# Nanobody variants against the chaperone DnaJ

The target is the molecular chaperone DnaJ from Verrucomicrobiota, possibly a single domain of it.

Target sequence: MRSEIFRERVAKDPHNTLFRYSLGQALFDEKAYADAQEHLELCVNSRDDWMMPRILLGKVLLETGDTAAAKPILEDALQLAVVQHHDDPAAELRSILEDLN

Starting nanobody (VHH, 118 residues): EVQLVESGGRLVRTGGSLRLSCAASGSTISTYNVGWFRQAPGKEREVVALILRSNGTIWHADFVKGRFTISRDNAKNTVYLQMNSLKPEDTAVYYCAARDTWSAKRYWGQGTQVTVSS

Structure prediction before any mutation:
Amino acid sequence: MRSEIFRERVAKDPHNTLFRYSLGQALFDEKAYADAQEHLELCVNSRDDWMMPRILLGKVLLETGDTAAAKPILEDALQLAVVQHHDDPAAELRSILEDLN
Amino acid sequence: EVQLVESGGRLVRTGGSLRLSCAASGSTISTYNVGWFRQAPGKEREVVALILRSNGTIWHADFVKGRFTISRDNAKNTVYLQMNSLKPEDTAVYYCAARDTWSAKRYWGQGTQVTVSS
Repeated sequence: MRSEIFRERVAKDPHNTLFRYSLGQALFDEKAYADAQEHLELCVNSRDDWMMPRILLGKVLLETGDTAAAKPILEDALQLAVVQHHDDPAAELRSILEDLN
Repeated sequence: EVQLVESGGRLVRTGGSLRLSCAASGSTISTYNVGWFRQAPGKEREVVALILRSNGTIWHADFVKGRFTISRDNAKNTVYLQMNSLKPEDTAVYYCAARDTWSAKRYWGQGTQVTVSS
């Protein structure tokens, strides 16, 4: 599984947040949401300007039914998408957030 | 709402050691993702080390590899940063931060100045 490859890379280089993000993404794609959450949470807390792990963490929380926790994470992701000029993610995030109201 | 107060910053010589403390009040620190950040003059604030709430996972930035250690004492509601082998490049205001589990909002202390002389 793809997550096993990135788990090994993270183990060898635990400071590398790009490898950790790739692990979180692979785990999300494999529907290992609790495991994905841990790694995505680290990415979110390592940098305030990193949009992608916030999107995935918000989606993890939606998948596990914690909409109240997901909403503020997704709102932060939308603000980053707008400021960083990521039009497609911003449109997706607006649609997701509108549906949570 | 959590309030954070840093202490322990001072002038220290190159190669020296220093322990910073971050006392939390108003909430239990173990329910937050906690970390140390620093801001040198003219630079952006950067993460130094983190402890995740969910499982206590500890992470340190590459630039402090092996020299700094974050820890938490839940009984004292306090987070620490042990800094060894200090270099002039470590001169900065050090901030303690706590983030609610999933919130975008991060709570900051007022900072403590660390100055490392040549």

All structures and binding changes here are computed predictions, not laboratory measurements.

## The site

The starting nanobody lies across a target helix carrying Glu38, Glu41, Leu42, Asn45 and Ser46. Its second binding loop, CDR2, packs against this helix through Leu50, Leu52 and Trp59, while its Ser54, Asn55 and Thr57 form hydrogen bonds to the glutamates. Framework residues reach His15 in a target loop.

In the binder's CDR3, Arg99 and Arg106 form salt bridges with target Asp48. Binder Trp102 rests against target Gln37, Glu41, Leu61, Ala69 and Ile73.

Each variant below makes one binder mutation in the best design so far and is compared with that design.

## Leu50 to Tyr

Changing Leu50 to Tyr lowers predicted affinity. The leucine packs against target Asn45 and Ser46, and a longer, rigid ring may not fit that space. The variant has no reliable modelled pose, so crowding is only an inference. Leu50 stays.

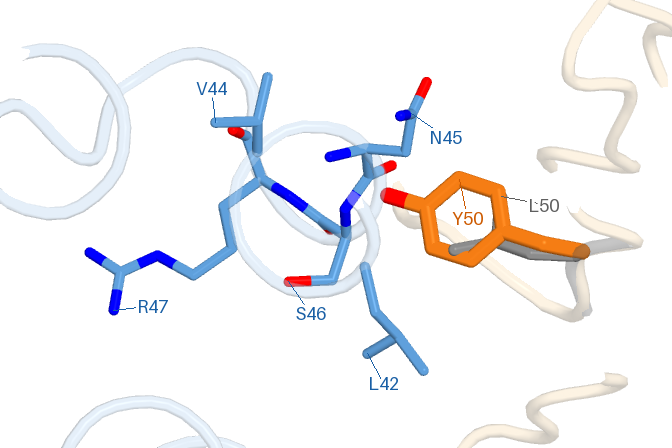
Leu50 to Tyr, overlaid on the earlier pose, with the old side chain in gray, the new one in orange and target residues including Asn45 and Ser46 in blue. In every panel, a dashed line is a polar contact in that particular model; the text counts only contacts that most of the models share.

## Trp59 to Ile

Trp59 to Ile gives a poorer predicted binder. The tryptophan lies against target Thr17 and Leu42, bridging separate stretches of the chain. Isoleucine is also hydrophobic but probably too small to span them, though its placement is uncertain.

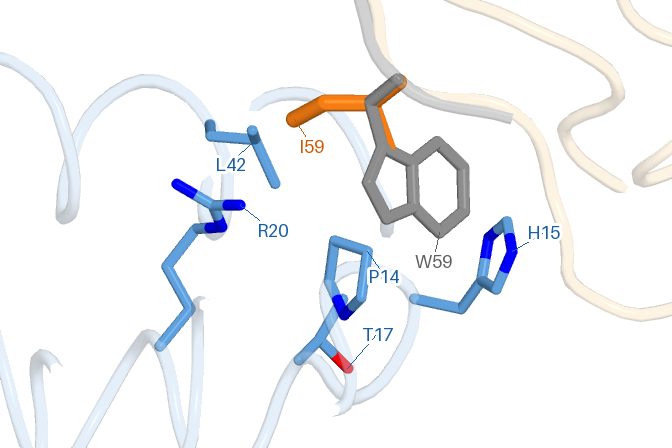
Trp59 to Ile, overlaid on the earlier pose, near target His15, Thr17 and Leu42.

## Arg106 to Pro

The predicted effect of Arg106 to Pro is negative. Proline has no charge with which to replace the salt bridge to target Asp48, and it restricts the backbone of CDR3. Either could matter, and there is no dependable pose to distinguish them.

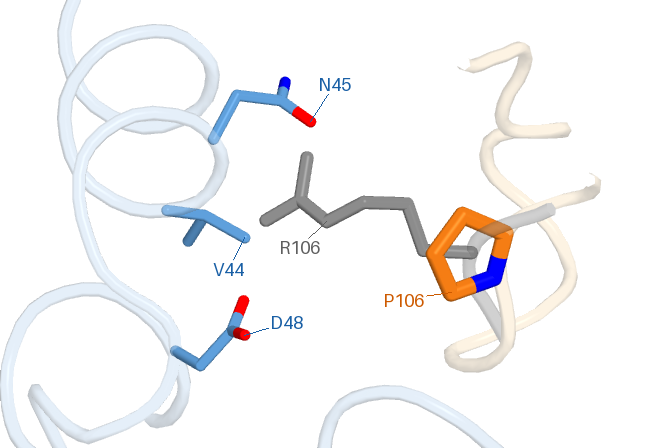
Arg106 to Pro beside target Val44, Asn45 and Asp48.

## Thr57 to Val

Thr57 to Val is predicted to be harmful. Threonine forms a hydrogen bond to target Glu38, and valine has nearly the same shape with a methyl in place of the hydroxyl. The new contacts are unresolved, but so close a substitution suggests that the hydroxyl matters.

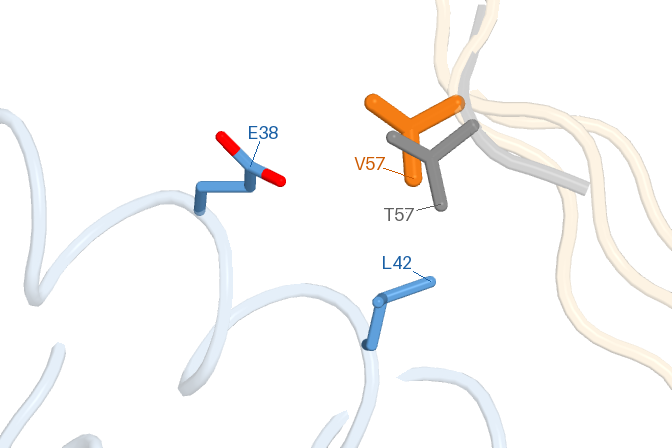
Thr57 to Val with target Glu38 and Leu42.

## Trp59 to Met

With Trp59 to Met, predicted affinity is lower. A flexible methionine probably cannot reproduce the broad, flat surface that tryptophan offers target Thr17 and Leu42. How this variant would sit on the target is unclear.

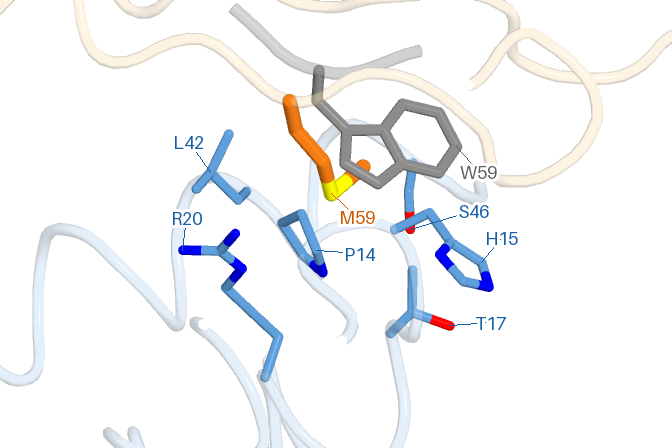
Trp59 to Met near target His15, Thr17, Leu42 and Ser46.

## Thr57 to Tyr

Thr57 to Tyr makes a much poorer predicted binder. Tyrosine keeps a hydroxyl but holds it far from the backbone, plausibly overshooting target Glu38 and crowding its surroundings. No trustworthy pose confirms this. The starting nanobody remains the best design so far.

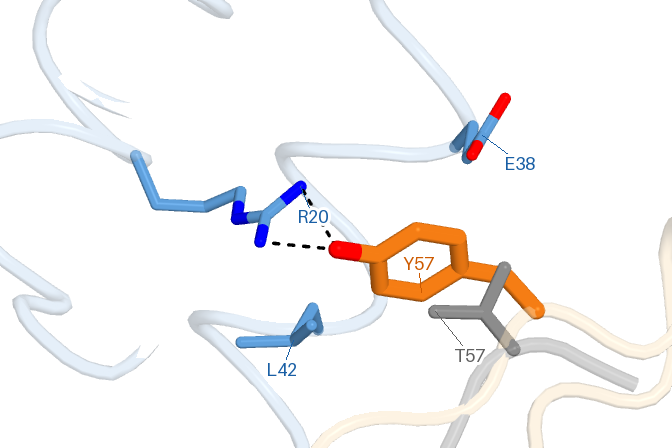
Thr57 to Tyr with target Arg20, Glu38 and Leu42.

## Ile58 to Thr

Changing Ile58 to Thr raises predicted affinity. This CDR2 isoleucine has no consistent target contact, and threonine only grazes target Leu42. Elsewhere, binder Arg106 gains a hydrogen bond to the backbone of target Asn45, while binder Trp102 loses its packing against target Glu41 and Ile73.

The local contact hardly explains the gain, which may come from a shift in how the nanobody sits. Thr58 is carried forward in the best design so far.

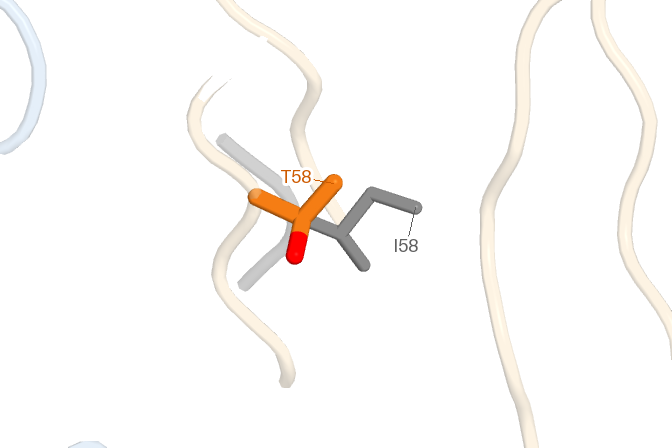
Ile58 to Thr, with no target residue near enough to be drawn.

## Arg106 to Lys

Arg106 to Lys has a strongly negative predicted effect. The arginine now engages both the side chain of target Asp48 and the backbone of target Asn45. Lysine keeps the charge, yet the variant cannot be placed reliably. The likely reason is that arginine's longer, forked side chain can serve both partners at once.

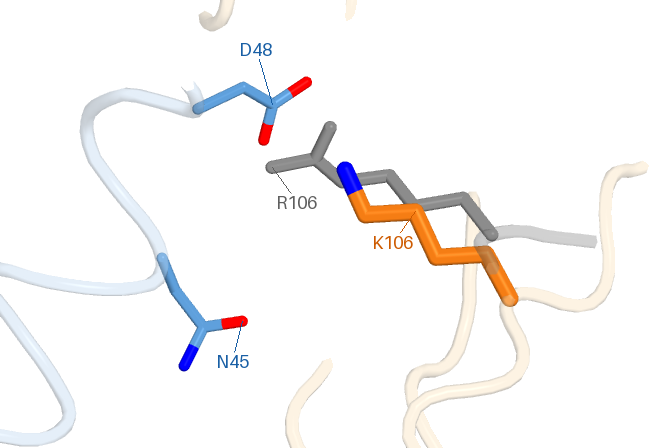
Arg106 to Lys beside target Asn45 and Asp48.

## Arg53 to Lys

Predicted affinity falls with Arg53 to Lys. In the best design so far, this CDR2 arginine forms a salt bridge with target Glu41, whereas lysine makes no persistent contact. The shorter side chain may simply fall short of the carboxylate, and Arg53 is kept.

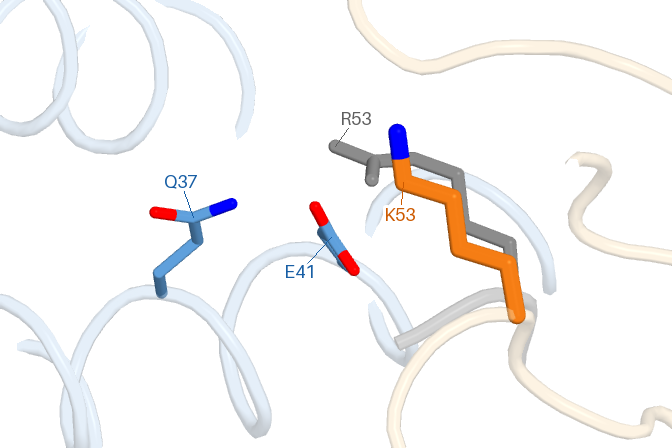
Arg53 to Lys with target Gln37 and Glu41.

## Arg99 to Ser

Arg99 to Ser is predicted to be very harmful. The arginine pairs with target Asp48 but also lies near the like charge of target Arg54. Serine removes both the attraction and the possible repulsion. Although the resulting pose is uncertain, the outcome suggests that the salt bridge outweighs the repulsion.

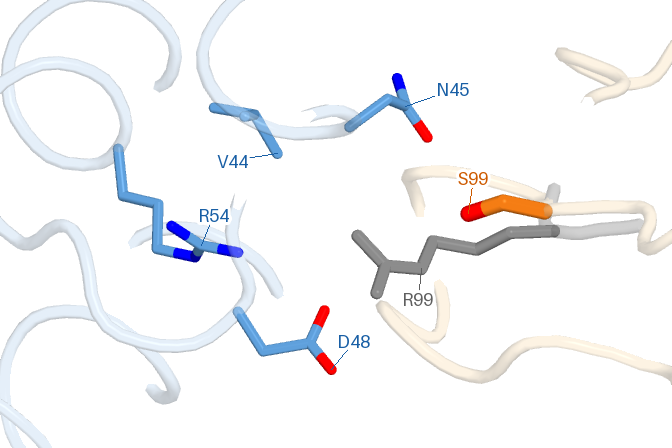
Arg99 to Ser near target Asn45, Asp48 and Arg54.

## Arg99 to Lys

Arg99 to Lys also leaves predicted affinity far lower. Lysine could in principle pair with target Asp48, but no convincing bound arrangement emerges. Taken with serine, this implies that the position needs arginine's reach or hydrogen-bonding geometry, and that charge alone is insufficient.

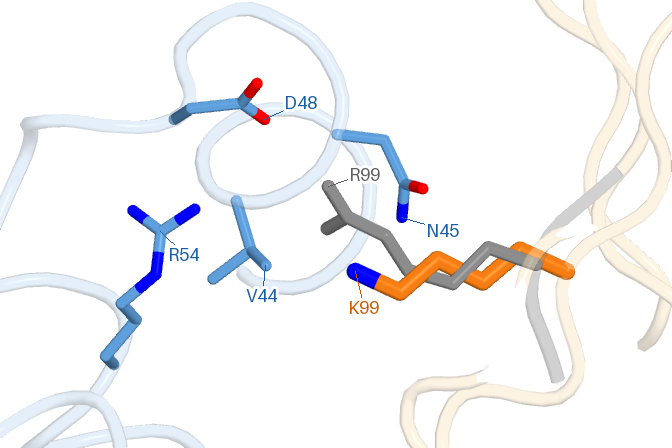
Arg99 to Lys near target Asn45, Asp48 and Arg54.

## Arg106 to His

Arg106 to His yields a far poorer predicted binder. Histidine is shorter and mostly uncharged at neutral pH, so it is unlikely to preserve arginine's links to target Asn45 and Asp48. Its own contacts cannot be assigned with confidence.

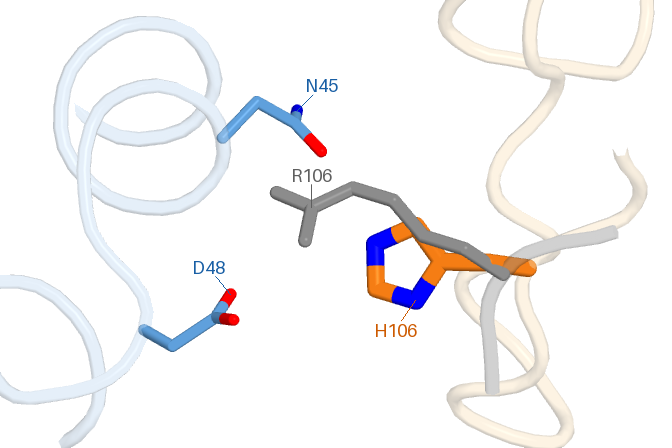
Arg106 to His with target Asn45 and Asp48.

## Ser103 to Phe

The predicted effect of Ser103 to Phe is negative. This CDR3 serine has no regular partner, while phenylalanine packs against target Pro72, Ile73 and Asp76. Neighbouring binder Trp102 also changes partners, gaining target Glu41, Leu57 and Ile73 and leaving Ala69.

The added packing does not explain the loss; perhaps the ring strains the loop or shields target Asp76 from water. More contact need not improve a prediction, and Ser103 stays.

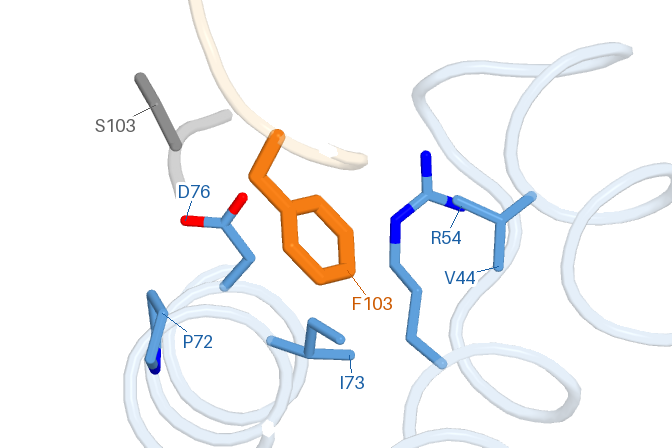
Ser103 to Phe near target Pro72, Ile73 and Asp76.

## Arg106 to Asn

Predicted affinity drops sharply with Arg106 to Asn. Asparagine can donate hydrogen bonds, but it cannot form a salt bridge with target Asp48 and is probably too short to reach the backbone of target Asn45. The variant's position remains unsettled.

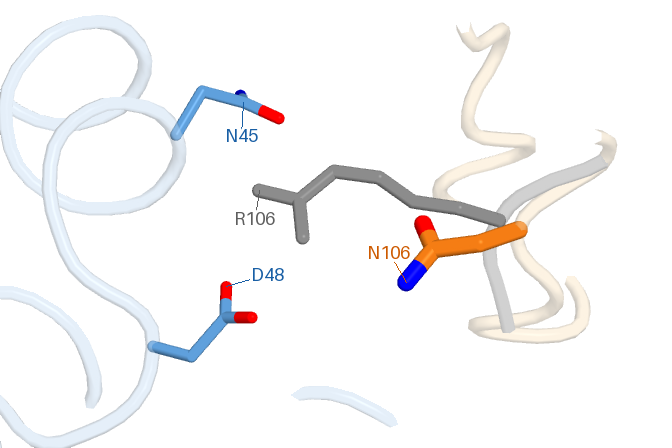
Arg106 to Asn, overlaid on the earlier pose, beside target Asn45 and Asp48.

## Trp59 to Met, with Thr58 present

Made in the Thr58 design, Trp59 to Met is predicted to be very harmful. Here tryptophan packs against target His15, Thr17 and Leu42 and forms a hydrogen bond to the His15 backbone. Methionine lacks both the ring and its NH donor, and again gives no reliable pose. Tryptophan's wider role may explain why the penalty is larger than before.

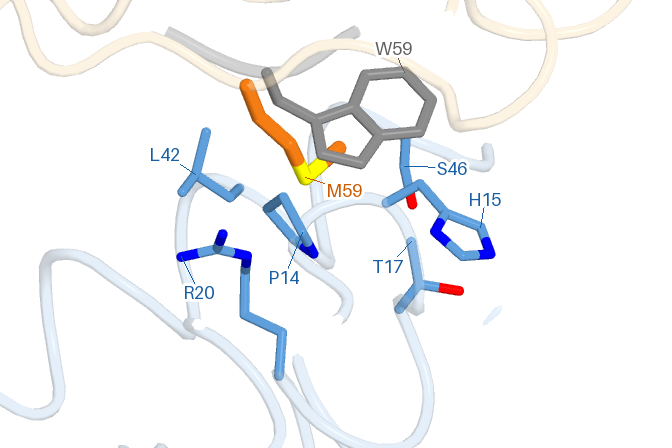
Trp59 to Met with target Pro14, His15, Thr17 and Leu42.

## Arg106 to Tyr

Arg106 to Tyr produces a much poorer predicted binder. Tyrosine offers length and a hydroxyl, but a rigid, neutral ring seems a poor substitute for arginine at target Asn45 and Asp48. The modelled complex is too uncertain to show what it does instead.

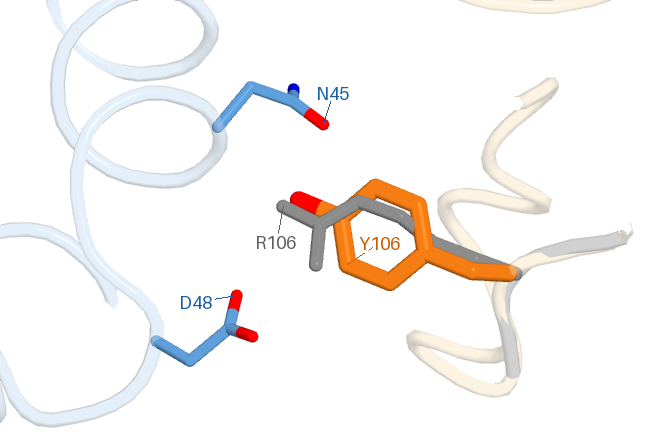
Arg106 to Tyr, overlaid on the earlier pose, beside target Asn45 and Asp48.

## Thr101 to Ile

Thr101 to Ile leaves predicted affinity about the same. This CDR3 threonine only brushes target Glu41 and Ile73, while isoleucine packs against Glu41. Extra nonpolar contact with a charged residue apparently adds little, and the best design so far keeps Thr101.

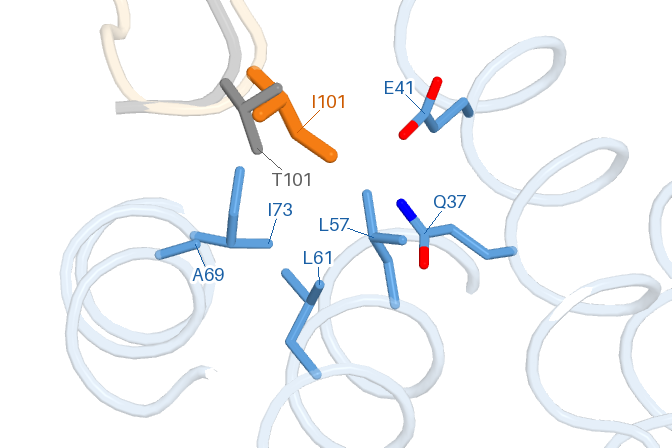
Thr101 to Ile near target Glu41, Leu61 and Ile73.

## Trp102 to Gly

Trp102 to Gly makes a far better predicted binder. In the Thr58 design, the tryptophan packs only against target Ala69. Glycine makes glancing contact with target Ala69, Pro72 and Ile73, and binder Thr101 now packs against target Leu61.

One reading is that the bulky ring obstructs CDR3, which settles better without it. Glycine's backbone freedom could also contribute. Gly102 joins Thr58 in the best design so far.

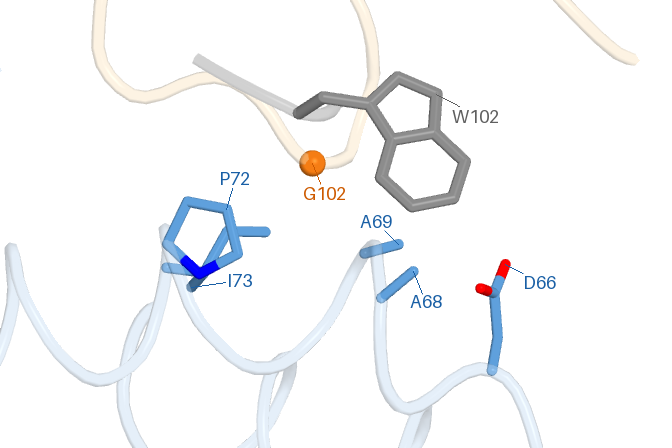
Trp102 to Gly near target Ala69, Pro72 and Ile73.

## Leu52 to Phe

Leu52 to Phe has a strongly negative predicted effect. Leucine fits against target Glu38 and Leu42, close to CDR2's hydrogen bonds. A larger ring might push the loop away from the helix, although no secure pose is available to show it. Leu52 is retained.

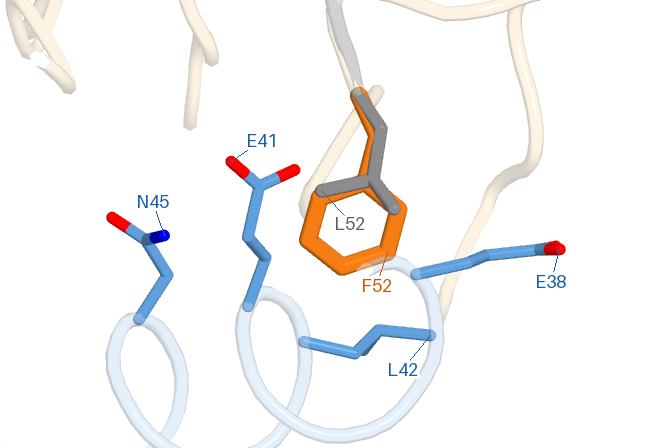
Leu52 to Phe, overlaid on the earlier pose, with target Glu38, Glu41, Leu42 and Asn45.

## The final design

The best design overall carries Ile58 to Thr and Trp102 to Gly. Its predicted affinity is far higher than the starting nanobody's, and its interface is modelled with moderate confidence.

Final sequence: EVQLVESGGRLVRTGGSLRLSCAASGSTISTYNVGWFRQAPGKEREVVALILRSNGTTWHADFVKGRFTISRDNAKNTVYLQMNSLKPEDTAVYYCAARDTGSAKRYWGQGTQVTVSS

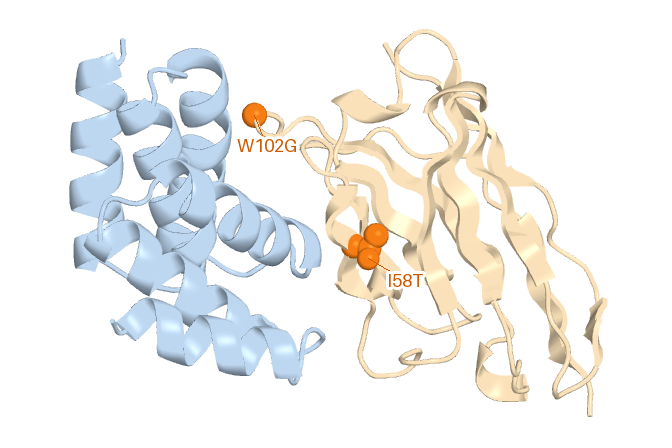
The whole final complex, with the target in pale blue, the binder in pale orange and the mutations Ile58 to Thr and Trp102 to Gly as orange spheres.

## What this target wants from a binder

The predictions favor arginine at binder positions 99 and 106, where both pair with target Asp48 and form hydrogen bonds to target Asn45 in the final design. They also favor binder Arg53 opposite target Glu41. Even lysine is a poorer predicted choice at each of these positions.

Along the target helix, they favor leucine over the aromatic residues tested at binder positions 50 and 52, and a short hydroxyl-bearing side chain at 57 for target Glu38. Binder position 59 does best with tryptophan, whose ring spans target His15, Thr17, Leu42 and Ser46. Binder Val47, Asn55, His60 and Lys65 also contact the target, but no variant tests them.

The predicted gains come from smaller residues with little direct contact: threonine at binder position 58 and glycine at 102. With both present, binder Thr101 forms a hydrogen bond to target Glu41 and packs against target Leu61. The predictions argue against replacing the arginines, shrinking Trp59, or placing bulky rings at binder positions 50, 52, 57, 102 and 103.